# Side-chain substitutions in a nanobody against a DNA polymerase beta domain

A surface that mixes oily and charged side chains poses a double problem: a binder must shield the hydrocarbon from water without stranding polar groups that water had satisfied. The site examined here, a helical face and neighboring loops on a DNA polymerase beta domain protein region from the Terrabacteria group, was such a surface. All structures and changes in binding described below were predicted by computation, and none was observed experimentally.

Target sequence: MIEELLVEARQQLLDSELERILPLLEEEYAADAVYLFGSAATGDVHQWSDLDLVIIKETDQRFLDRIKDVIELVQPQVGMDIIVYTPQEFGRLSEERPFVREEILAKSKVLCAK

Starting nanobody (VHH): QVKLEESGGGLVQAGRSLRLSCAASEHLDTIDILGWFRQAPGKERESVAVIVTSLDTTSYADSVKGRFTISRDNAKKTLYLQMNSLKPEDTAVYYCAAFHDRGSSYDSWGQGTQVTVSS

A model of the two together, with the target as the first chain:
Amino acid sequence: MIEELLVEARQQLLDSELERILPLLEEEYAADAVYLFGSAATGDVHQWSDLDLVIIKETDQRFLDRIKDVIELVQPQVGMDIIVYTPQEFGRLSEERPFVREEILAKSKVLCAK
Amino acid sequence: QVKLEESGGGLVQAGRSLRLSCAASEHLDTIDILGWFRQAPGKERESVAVIVTSLDTTSYADSVKGRFTISRDNAKKTLYLQMNSLKPEDTAVYYCAAFHDRGSSYDSWGQGTQVTVSS
Repeated sequence: MIEELLVEARQQLLDSELERILPLLEEEYAADAVYLFGSAATGDVHQWSDLDLVIIKETDQRFLDRIKDVIELVQPQVGMDIIVYTPQEFGRLSEERPFVREEILAKSKVLCAK
Repeated sequence: QVKLEESGGGLVQAGRSLRLSCAASEHLDTIDILGWFRQAPGKERESVAVIVTSLDTTSYADSVKGRFTISRDNAKKTLYLQMNSLKPEDTAVYYCAAFHDRGSSYDSWGQGTQVTVSS
């Protein structure tokens, strides 16, 4: 099928991008944790699959400014969706939203955690 | 959008070799994935070989492993498919394709070149 080699190639690109950006997020951004979600985390990769990241970082920045700083730091080479929560925000959402907890935490990969 | 033009197809006896070329209108490093695909009459199009340009890694369909080699020449903006030990089952229209994912995701396809392998 046309998809077999393209899926494999896409997976290689996504893996390579994670290897490139994870040190930036850990060391320069000093993220408290990074979670991978979506098709890249579940293995349902297709030819245009994106990286879906949730980053935990203590910060006083406004929500969209956090995302902008991460984008400027990592300079994405693949399609990438980024959300940054503080530990407090993430803790509250996990407790208050069982469906979010079950979908996000149950299907995510932990890429790093302090 | 990148324009792609295949050449090098033709009629060839089984066991012989053929090299396909694909000329691109852009520098190949602007493309994320380059590949060769083929479609035999009455069958779905299938992947033959791909290159991930940033990694310079290649992958092949099981049916062509060891016989076909994908390569490129960045200076000539050209993708190649070297096809050795051709079999009648390799008869198809061969397409090159380019896949972008920086900015807007899109794919581009050539018009195809016919390869016919006689027994």

Residues were numbered sequentially along each chain, without an antibody numbering scheme. Each variant was built on, and compared with, the best design so far, called the template.

In the starting model, the nanobody's framework residues Phe37, Arg45, Ser47 and Trp109 gathered around the target's Ile2. Its binding loops CDR1 and CDR2 lay along the target helix, while CDR3 reached the target's Arg10 and Trp48.

## V52T and L55I

In CDR2, Val52 rested on the target's Ala9 and Leu13, and Leu55 on its Gln12 and Ser16. Replacing both was strongly disfavored by the calculation, and no reliable binding pose emerged. Threonine resembles valine in shape but would bring a hydroxyl into a nonpolar contact, a plausible cost that this pair could not isolate.

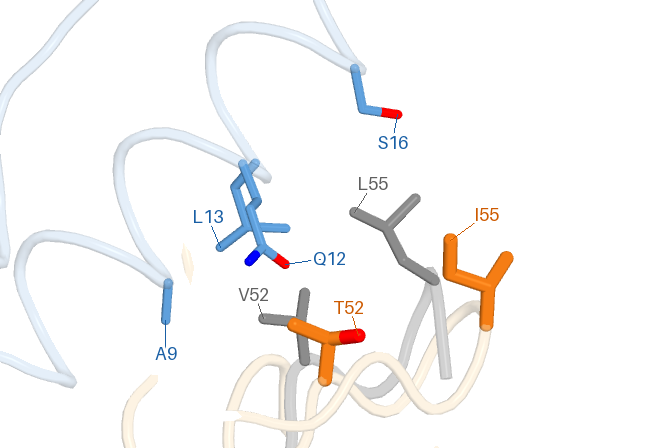
V52T and L55I are laid onto the earlier pose near target Ala9, Gln12, Leu13 and Ser16, with old side chains gray, new ones orange and target residues blue. Dashes in these pictures mark polar contacts in a single prediction; a bond that most other predictions lack is treated as absent in the text.

## L55H and S59N

This variant exchanged Leu55, which met the target's Gln12 and Ser16, and CDR2's Ser59, which grazed its Leu5, Glu8 and Gln12. The predicted effect was strongly negative, leaving the complex poorly defined. Both new side chains were polar and may have been costly to withdraw from water.

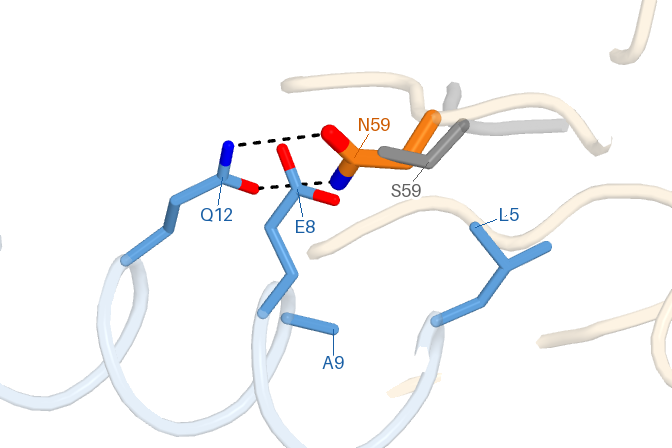
S59N is shown beside target Leu5, Glu8, Ala9 and Gln12.

## S59L and H100N

Ser59, at the fringe of the helix, became leucine, and CDR3's His100, which brushed the target's Trp48, became asparagine. The calculation favored the pair, which became the template. Leu59 lay against the target's Glu8, Ala9 and Gln12, while Asn100 remained peripheral. Fuller coverage of the helix was the likelier explanation, since even glutamate and glutamine offer hydrocarbon stems, but neither substitution was tested alone.

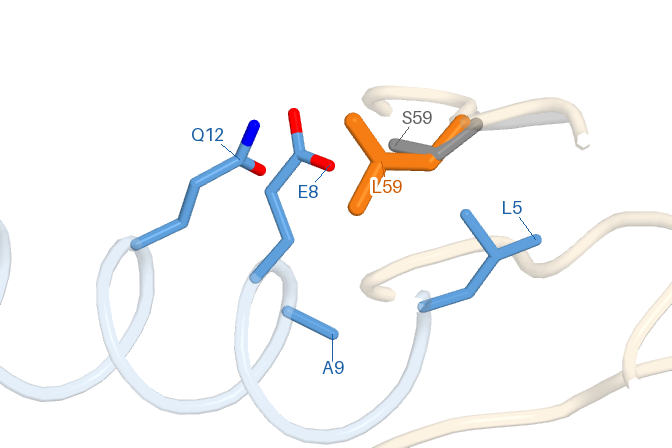
S59L is shown with target Leu5, Glu8, Ala9 and Gln12.

## L55P and L59S

Proline replaced Leu55, next to the target's Gln12 and Ser16, and Leu59 reverted to serine from its place on the target's Glu8, Ala9 and Gln12. The variant was heavily disfavored and could not be placed with confidence. Because Ser59 had been compatible with the starting pose, proline's restriction of the CDR2 backbone may have compounded the loss of packing.

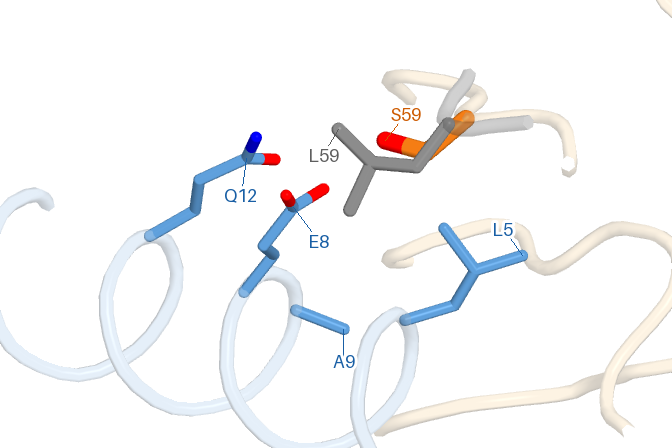
L59S is drawn against target Leu5, Glu8, Ala9 and Gln12.

## D32N, T53V and D107S

Asp32 in CDR1 only skimmed the target's Leu13, while Thr53 in CDR2 and Asp107 in CDR3 had no persistent contacts. Changing all three had a positive predicted effect, and all were carried forward.

Asn32 packed against the target's Leu13 and hydrogen-bonded to the backbone of its Gln77. Val53 made no steady contact, and Ser107 just reached the target's Trp48. Elsewhere the binder's Ile33 lost the target's Leu13, but its Phe99, Asp101 and Arg102 gained contacts with the target's Gln47, Val78 and Gln77, respectively. An amide can donate hydrogen bonds where a carboxylate cannot, and shedding negative charge may have suited this acidic target, although individual contributions were unresolved.

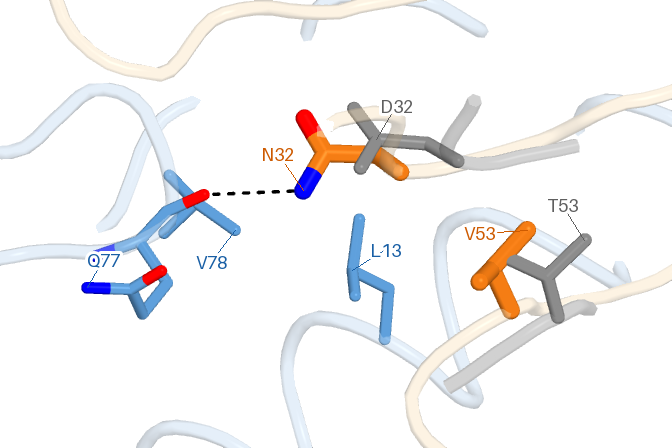
D32N and T53V are shown with target Leu13, Gln77 and Val78.

## I33T and R102K

Ile33 in CDR1 touched the target's Ala9, and Arg102 in CDR3 both packed against and hydrogen-bonded to its Gln77. The predicted effect of substituting them was neutral, so the template stood. Thr33 made only glancing helix contacts, and Lys102 kept the packing without the hydrogen bond. Neither lost interaction appeared indispensable.

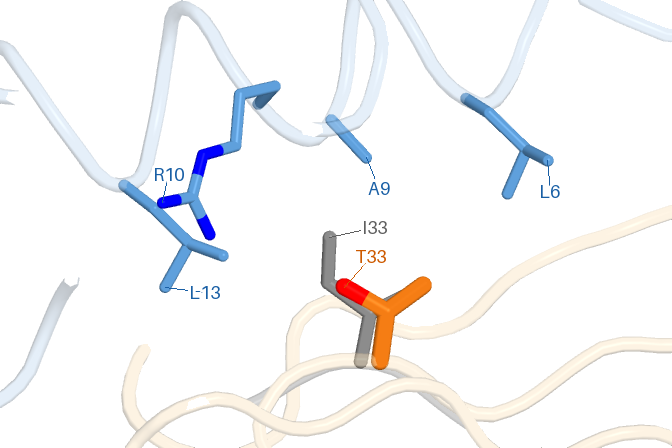
I33T is shown near target Leu6, Ala9, Arg10 and Leu13.

## S105R and S107L

Both CDR3 serines bordered the target's Trp48, Ser105 closely and Ser107 marginally. The calculation was indifferent to their replacement, and the variant was set aside. Arg105 retained the Trp48 contact, bonded to that residue's backbone and formed a salt bridge with the target's Asp50, while Leu107 stayed marginal. These gains may have been offset by repulsion from the target's Arg10 and by lost contacts of binder Glu46 with target Met1 and binder Phe99 with target Gln47.

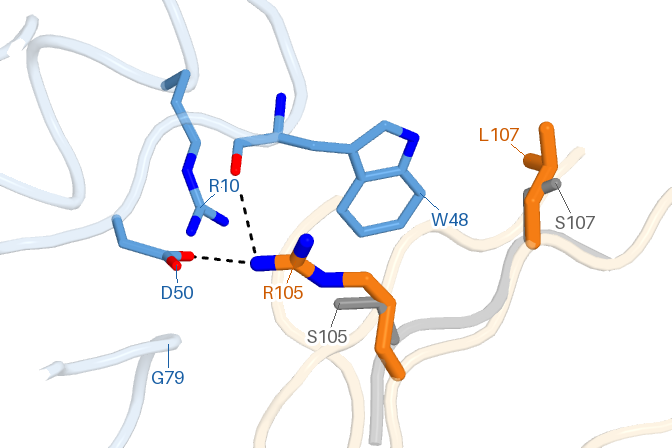
S105R and S107L are shown with target Arg10, Trp48, Asp50 and Gly79.

## L59S, N100W and D101S

Three positions changed: Leu59 on the target's Glu8 and Ala9, Asn100 at the edge of its Trp48, and Asp101. The last formed a salt bridge with the target's Arg10, bonded to its Gly79 backbone and packed against its Trp48 and Val78, despite lying near its Asp50. The predicted effect was large and negative, with no dependable pose. Losing the carboxylate was a credible cause, but so were reduced helix coverage and the bulk of tryptophan.

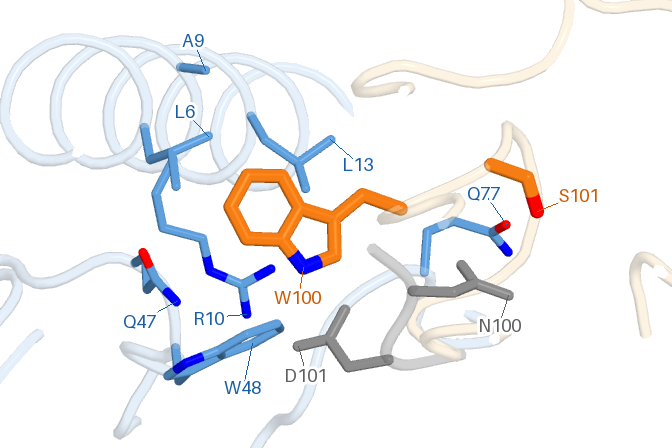
N100W and D101S are shown among target residues including Arg10, Gln47, Trp48 and Gln77.

## S54I and D101G

Here CDR2's Ser54, in faint contact with the target's Leu13, was replaced together with Asp101, the partner of the target's Arg10. The calculation strongly disfavored the variant and settled on no convincing complex. Glycine could make no salt bridge and would loosen CDR3. A second such result without Asp101 suggested that it served as an anchor, though Ile54 might also have contributed.

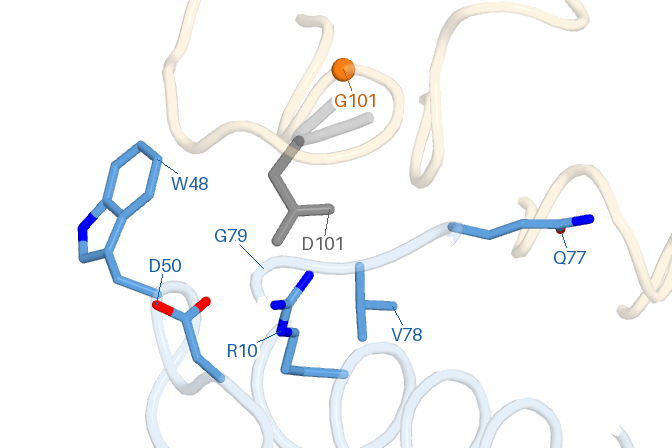
D101G is shown with target Arg10, Trp48, Asp50, Gln77, Val78 and Gly79.

## S105K

Ser105, which lay against the target's Trp48, alone became lysine. This substitution was favored by the calculation and entered the template. Lys105 kept that packing and formed a salt bridge with the target's Asp50, while the binder's Asp101 shifted its packing from Trp48 to the target's Arg10. The new charge pair presumably outweighed repulsion from Arg10. Arginine had made the same bridge without net benefit, so either the shape of the cation or the accompanying S107L mattered.

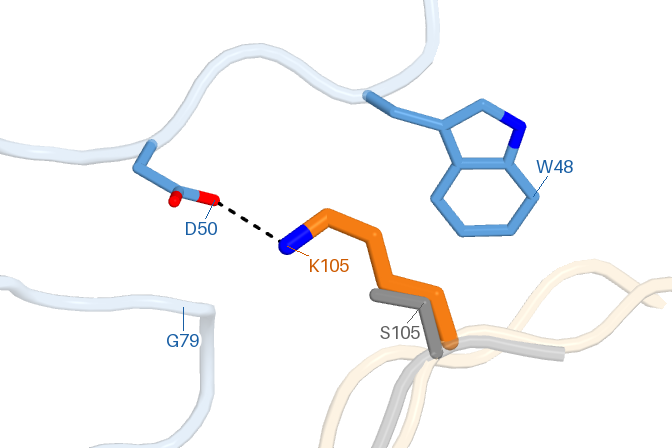
S105K is shown beside target Trp48, Asp50 and Gly79.

## L59H

Histidine was introduced in place of Leu59, which covered the target's Glu8 and Ala9. The predicted effect was sharply negative, and the pose became uncertain. This single change showed how sensitive the position was. A rigid polar ring probably fitted the helix poorly, whereas the original serine had been small enough to avoid the difficulty.

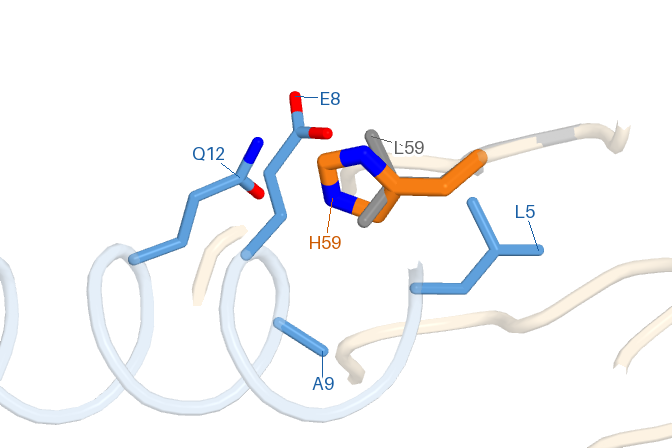
L59H is laid onto the earlier pose near target Leu5, Glu8, Ala9 and Gln12.

## V52Y and L59A

Val52, on the target's Ala9 and Leu13, was enlarged, and Leu59, on its Glu8 and Ala9, was shortened. The combination was strongly disfavored, yielding no trustworthy pose. Tyrosine may have crowded the helix while alanine left part of it uncovered.

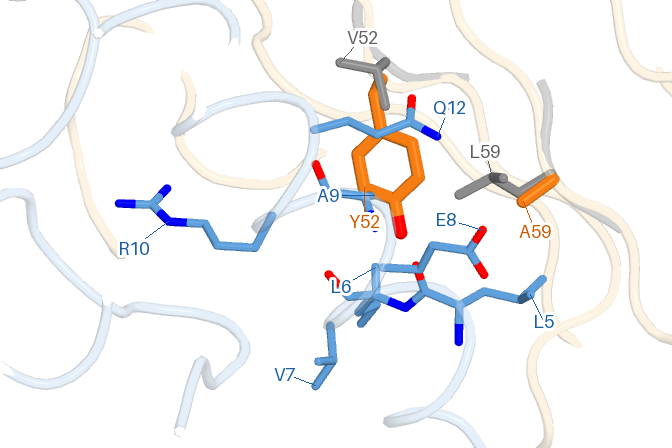
V52Y and L59A are overlaid on the earlier pose along the target helix, including Leu5, Glu8, Ala9 and Gln12.

## V52Y and R102T

The same replacement of Val52, over the target's Ala9 and Leu13, was paired with a change at Arg102, which bonded to the target's Gln77. Again the predicted effect was strongly negative and the complex unresolved. Recurrence with Leu59 intact pointed toward a lack of room for tyrosine, without excluding a cost from Thr102.

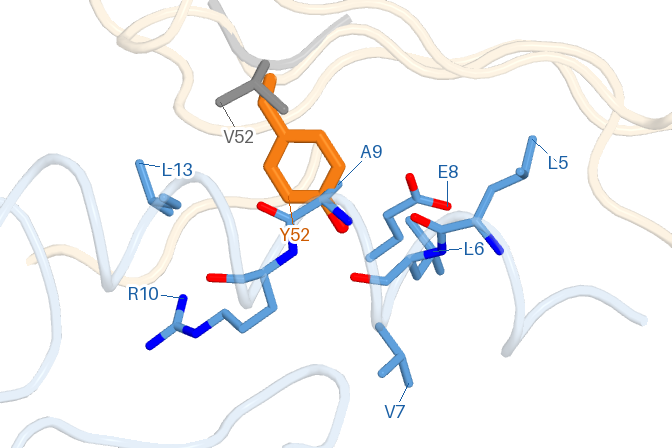
V52Y is overlaid on the earlier pose near target Leu5, Leu6, Ala9 and Leu13.

## L55I and T57S

Leu55 contacted the target's Gln12 and Ser16, and nearby Thr57 hydrogen-bonded to that same Gln12. The calculation favored these conservative substitutions, and both were retained. Ile55 packed only against Ser16, while Ser57 preserved the hydrogen bond. The contacts did not explain the gain. Isoleucine's acceptance here did, however, cast suspicion on V52T in the first variant, albeit in a different template.

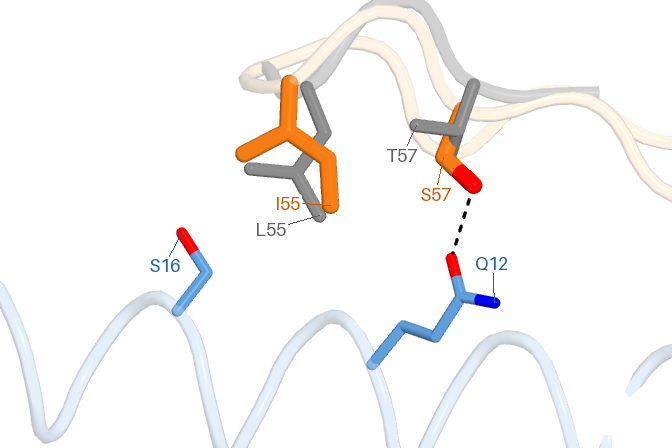
L55I and T57S are shown with target Gln12 and Ser16.

## V50P

Val50, at the start of CDR2, rested on the target's Leu5. Proline was heavily disfavored by the calculation, which found no secure pose. Though nonpolar, proline lacks a backbone amide hydrogen and may have distorted the strand supporting the loop.

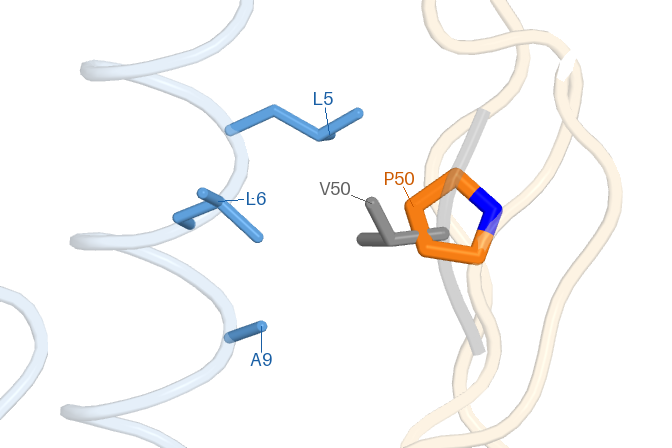
V50P is shown near target Leu5, Leu6 and Ala9.

## F99M, D101E and R102N

In CDR3, Phe99 packed against the target's Leu6, Gln47 and Trp48, Asp101 paired with its Arg10, and Arg102 engaged its Gln77. Replacing all three had a negative predicted effect, although a pose survived.

Glu101 maintained the salt bridge and the bond to the target's Gly79 backbone. Met99 lost Gln47, Asn102 had no steady partner, and the binder's Asn32 lost its bond to the Gln77 backbone. A new bond from binder Lys105 to the target's Trp48 backbone did not compensate. The retained carboxylate may have preserved the pose while the surrounding fit deteriorated.

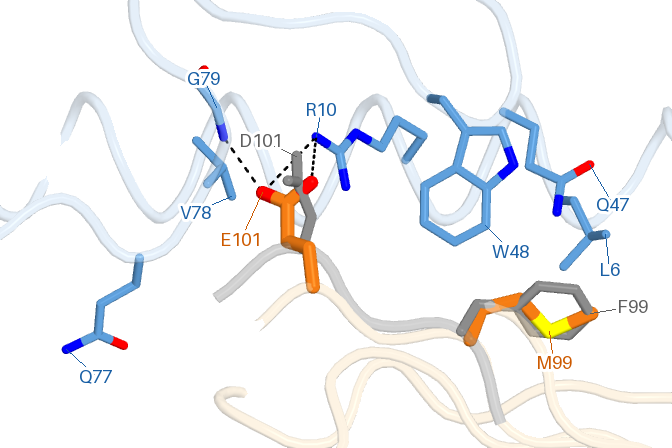
D101E and F99M are shown with target residues including Leu6, Arg10, Gln47, Trp48 and Gly79.

## N100Y

Asn100, only lightly touching the target's Trp48, became tyrosine. The calculation disfavored the change. The ring added no packing, and although the binder's Lys105 gained a bond to the Trp48 backbone, its Asp101 lost packing against the target's Arg10. The cost may therefore have arisen indirectly, through the shape of CDR3.

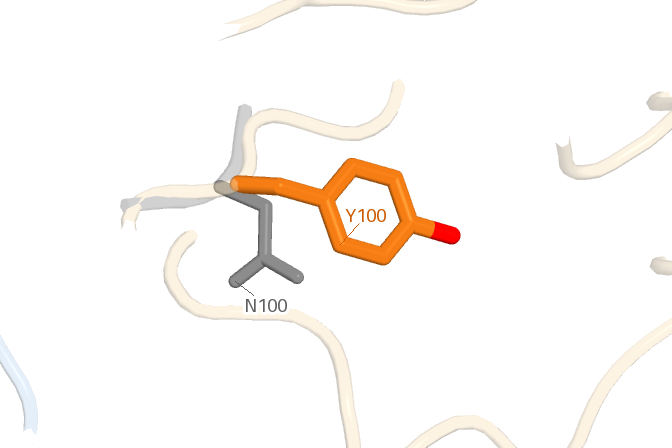
N100Y is shown with no target residue close enough to be drawn.

## I55T and L59I

Ile55 sat on the target's Ser16, and Leu59 on its Glu8, Ala9 and Gln12. The predicted effect of exchanging both was negligible, and the template was kept. Ile59 reproduced leucine's contacts, consistent with a preference for aliphatic bulk. Thr55 largely withdrew from Ser16, perhaps balanced by a new hydrogen bond to it from binder Ser54 and by packing of binder Ile33 on target Leu13.

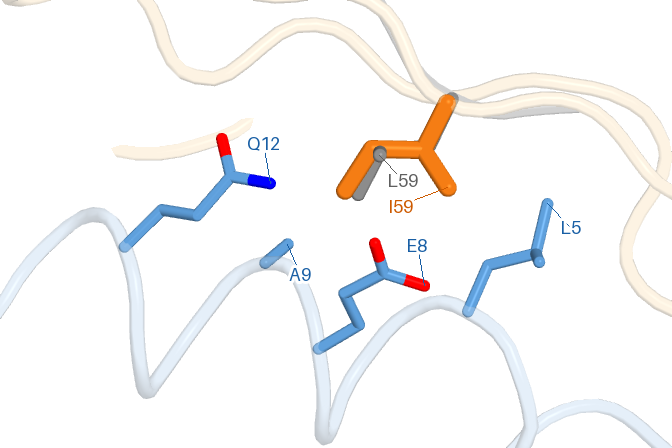
L59I is shown against target Leu5, Glu8, Ala9 and Gln12.

## N32G and S54N

Asn32 packed on the target's Leu13 and bonded to its Gln77 backbone, whereas Ser54 merely brushed its Leu13 and Ser16. This pair was disfavored by the calculation. Gly32 gave up the bond and most of the packing. Asn54 bonded to Ser16 and the binder's Ile33 reached Leu13, but these gains apparently did not replace a side chain linking the target's helix and loop.

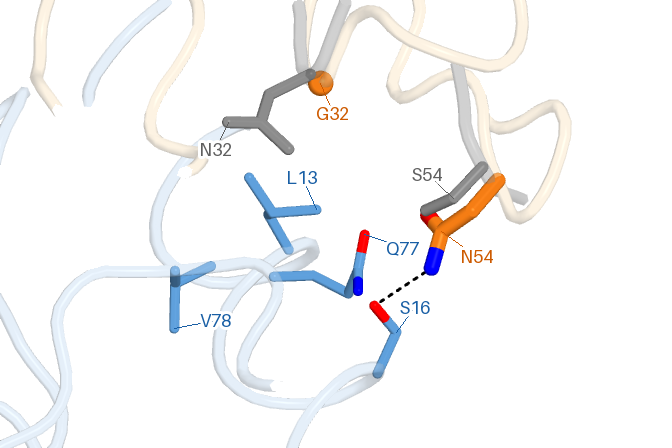
N32G and S54N are shown with target Leu13, Ser16, Gln77 and Val78.

## The resulting design and the preferences of the site

The best design was the template established by L55I and T57S, which also carried D32N, T53V, S59L, H100N, S105K and D107S. It was strongly favored over the starting nanobody, with a confidently modelled interface.

Final sequence: QVKLEESGGGLVQAGRSLRLSCAASEHLDTINILGWFRQAPGKERESVAVIVVSIDSTLYADSVKGRFTISRDNAKKTLYLQMNSLKPEDTAVYYCAAFNDRGSKYSSWGQGTQVTVSS

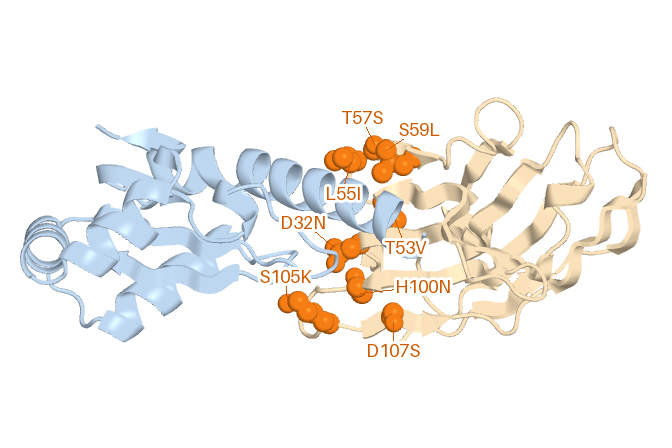
The final complex is shown with the target pale blue, the binder pale orange and side chains differing from the start as orange spheres.

Along the target helix, the predictions favored closely fitted aliphatic side chains on the binder: valine at 50 and 52, and leucine or isoleucine at 59. Position 55 accepted leucine, isoleucine or threonine, and a small hydroxyl residue at 57 satisfied the target's Gln12. The framework contacts around the target's Ile2 persisted but were never varied.

Toward the target loops, the predictions favored a carboxylate at binder position 101 for the target's Arg10 and lysine at 105 for its Asp50 and Trp48. The preferred design also placed Phe99 against the target's Leu6 and Trp48, with Asn32 and a long basic residue at 102 beside its Gln77.

The clearest things to avoid, each tested alone, were proline at binder position 50, histidine at 59 and tyrosine at 100. Combined substitutions also argued against tyrosine or threonine at 52, proline or histidine at 55, glycine at 32 and loss of the charge at 101.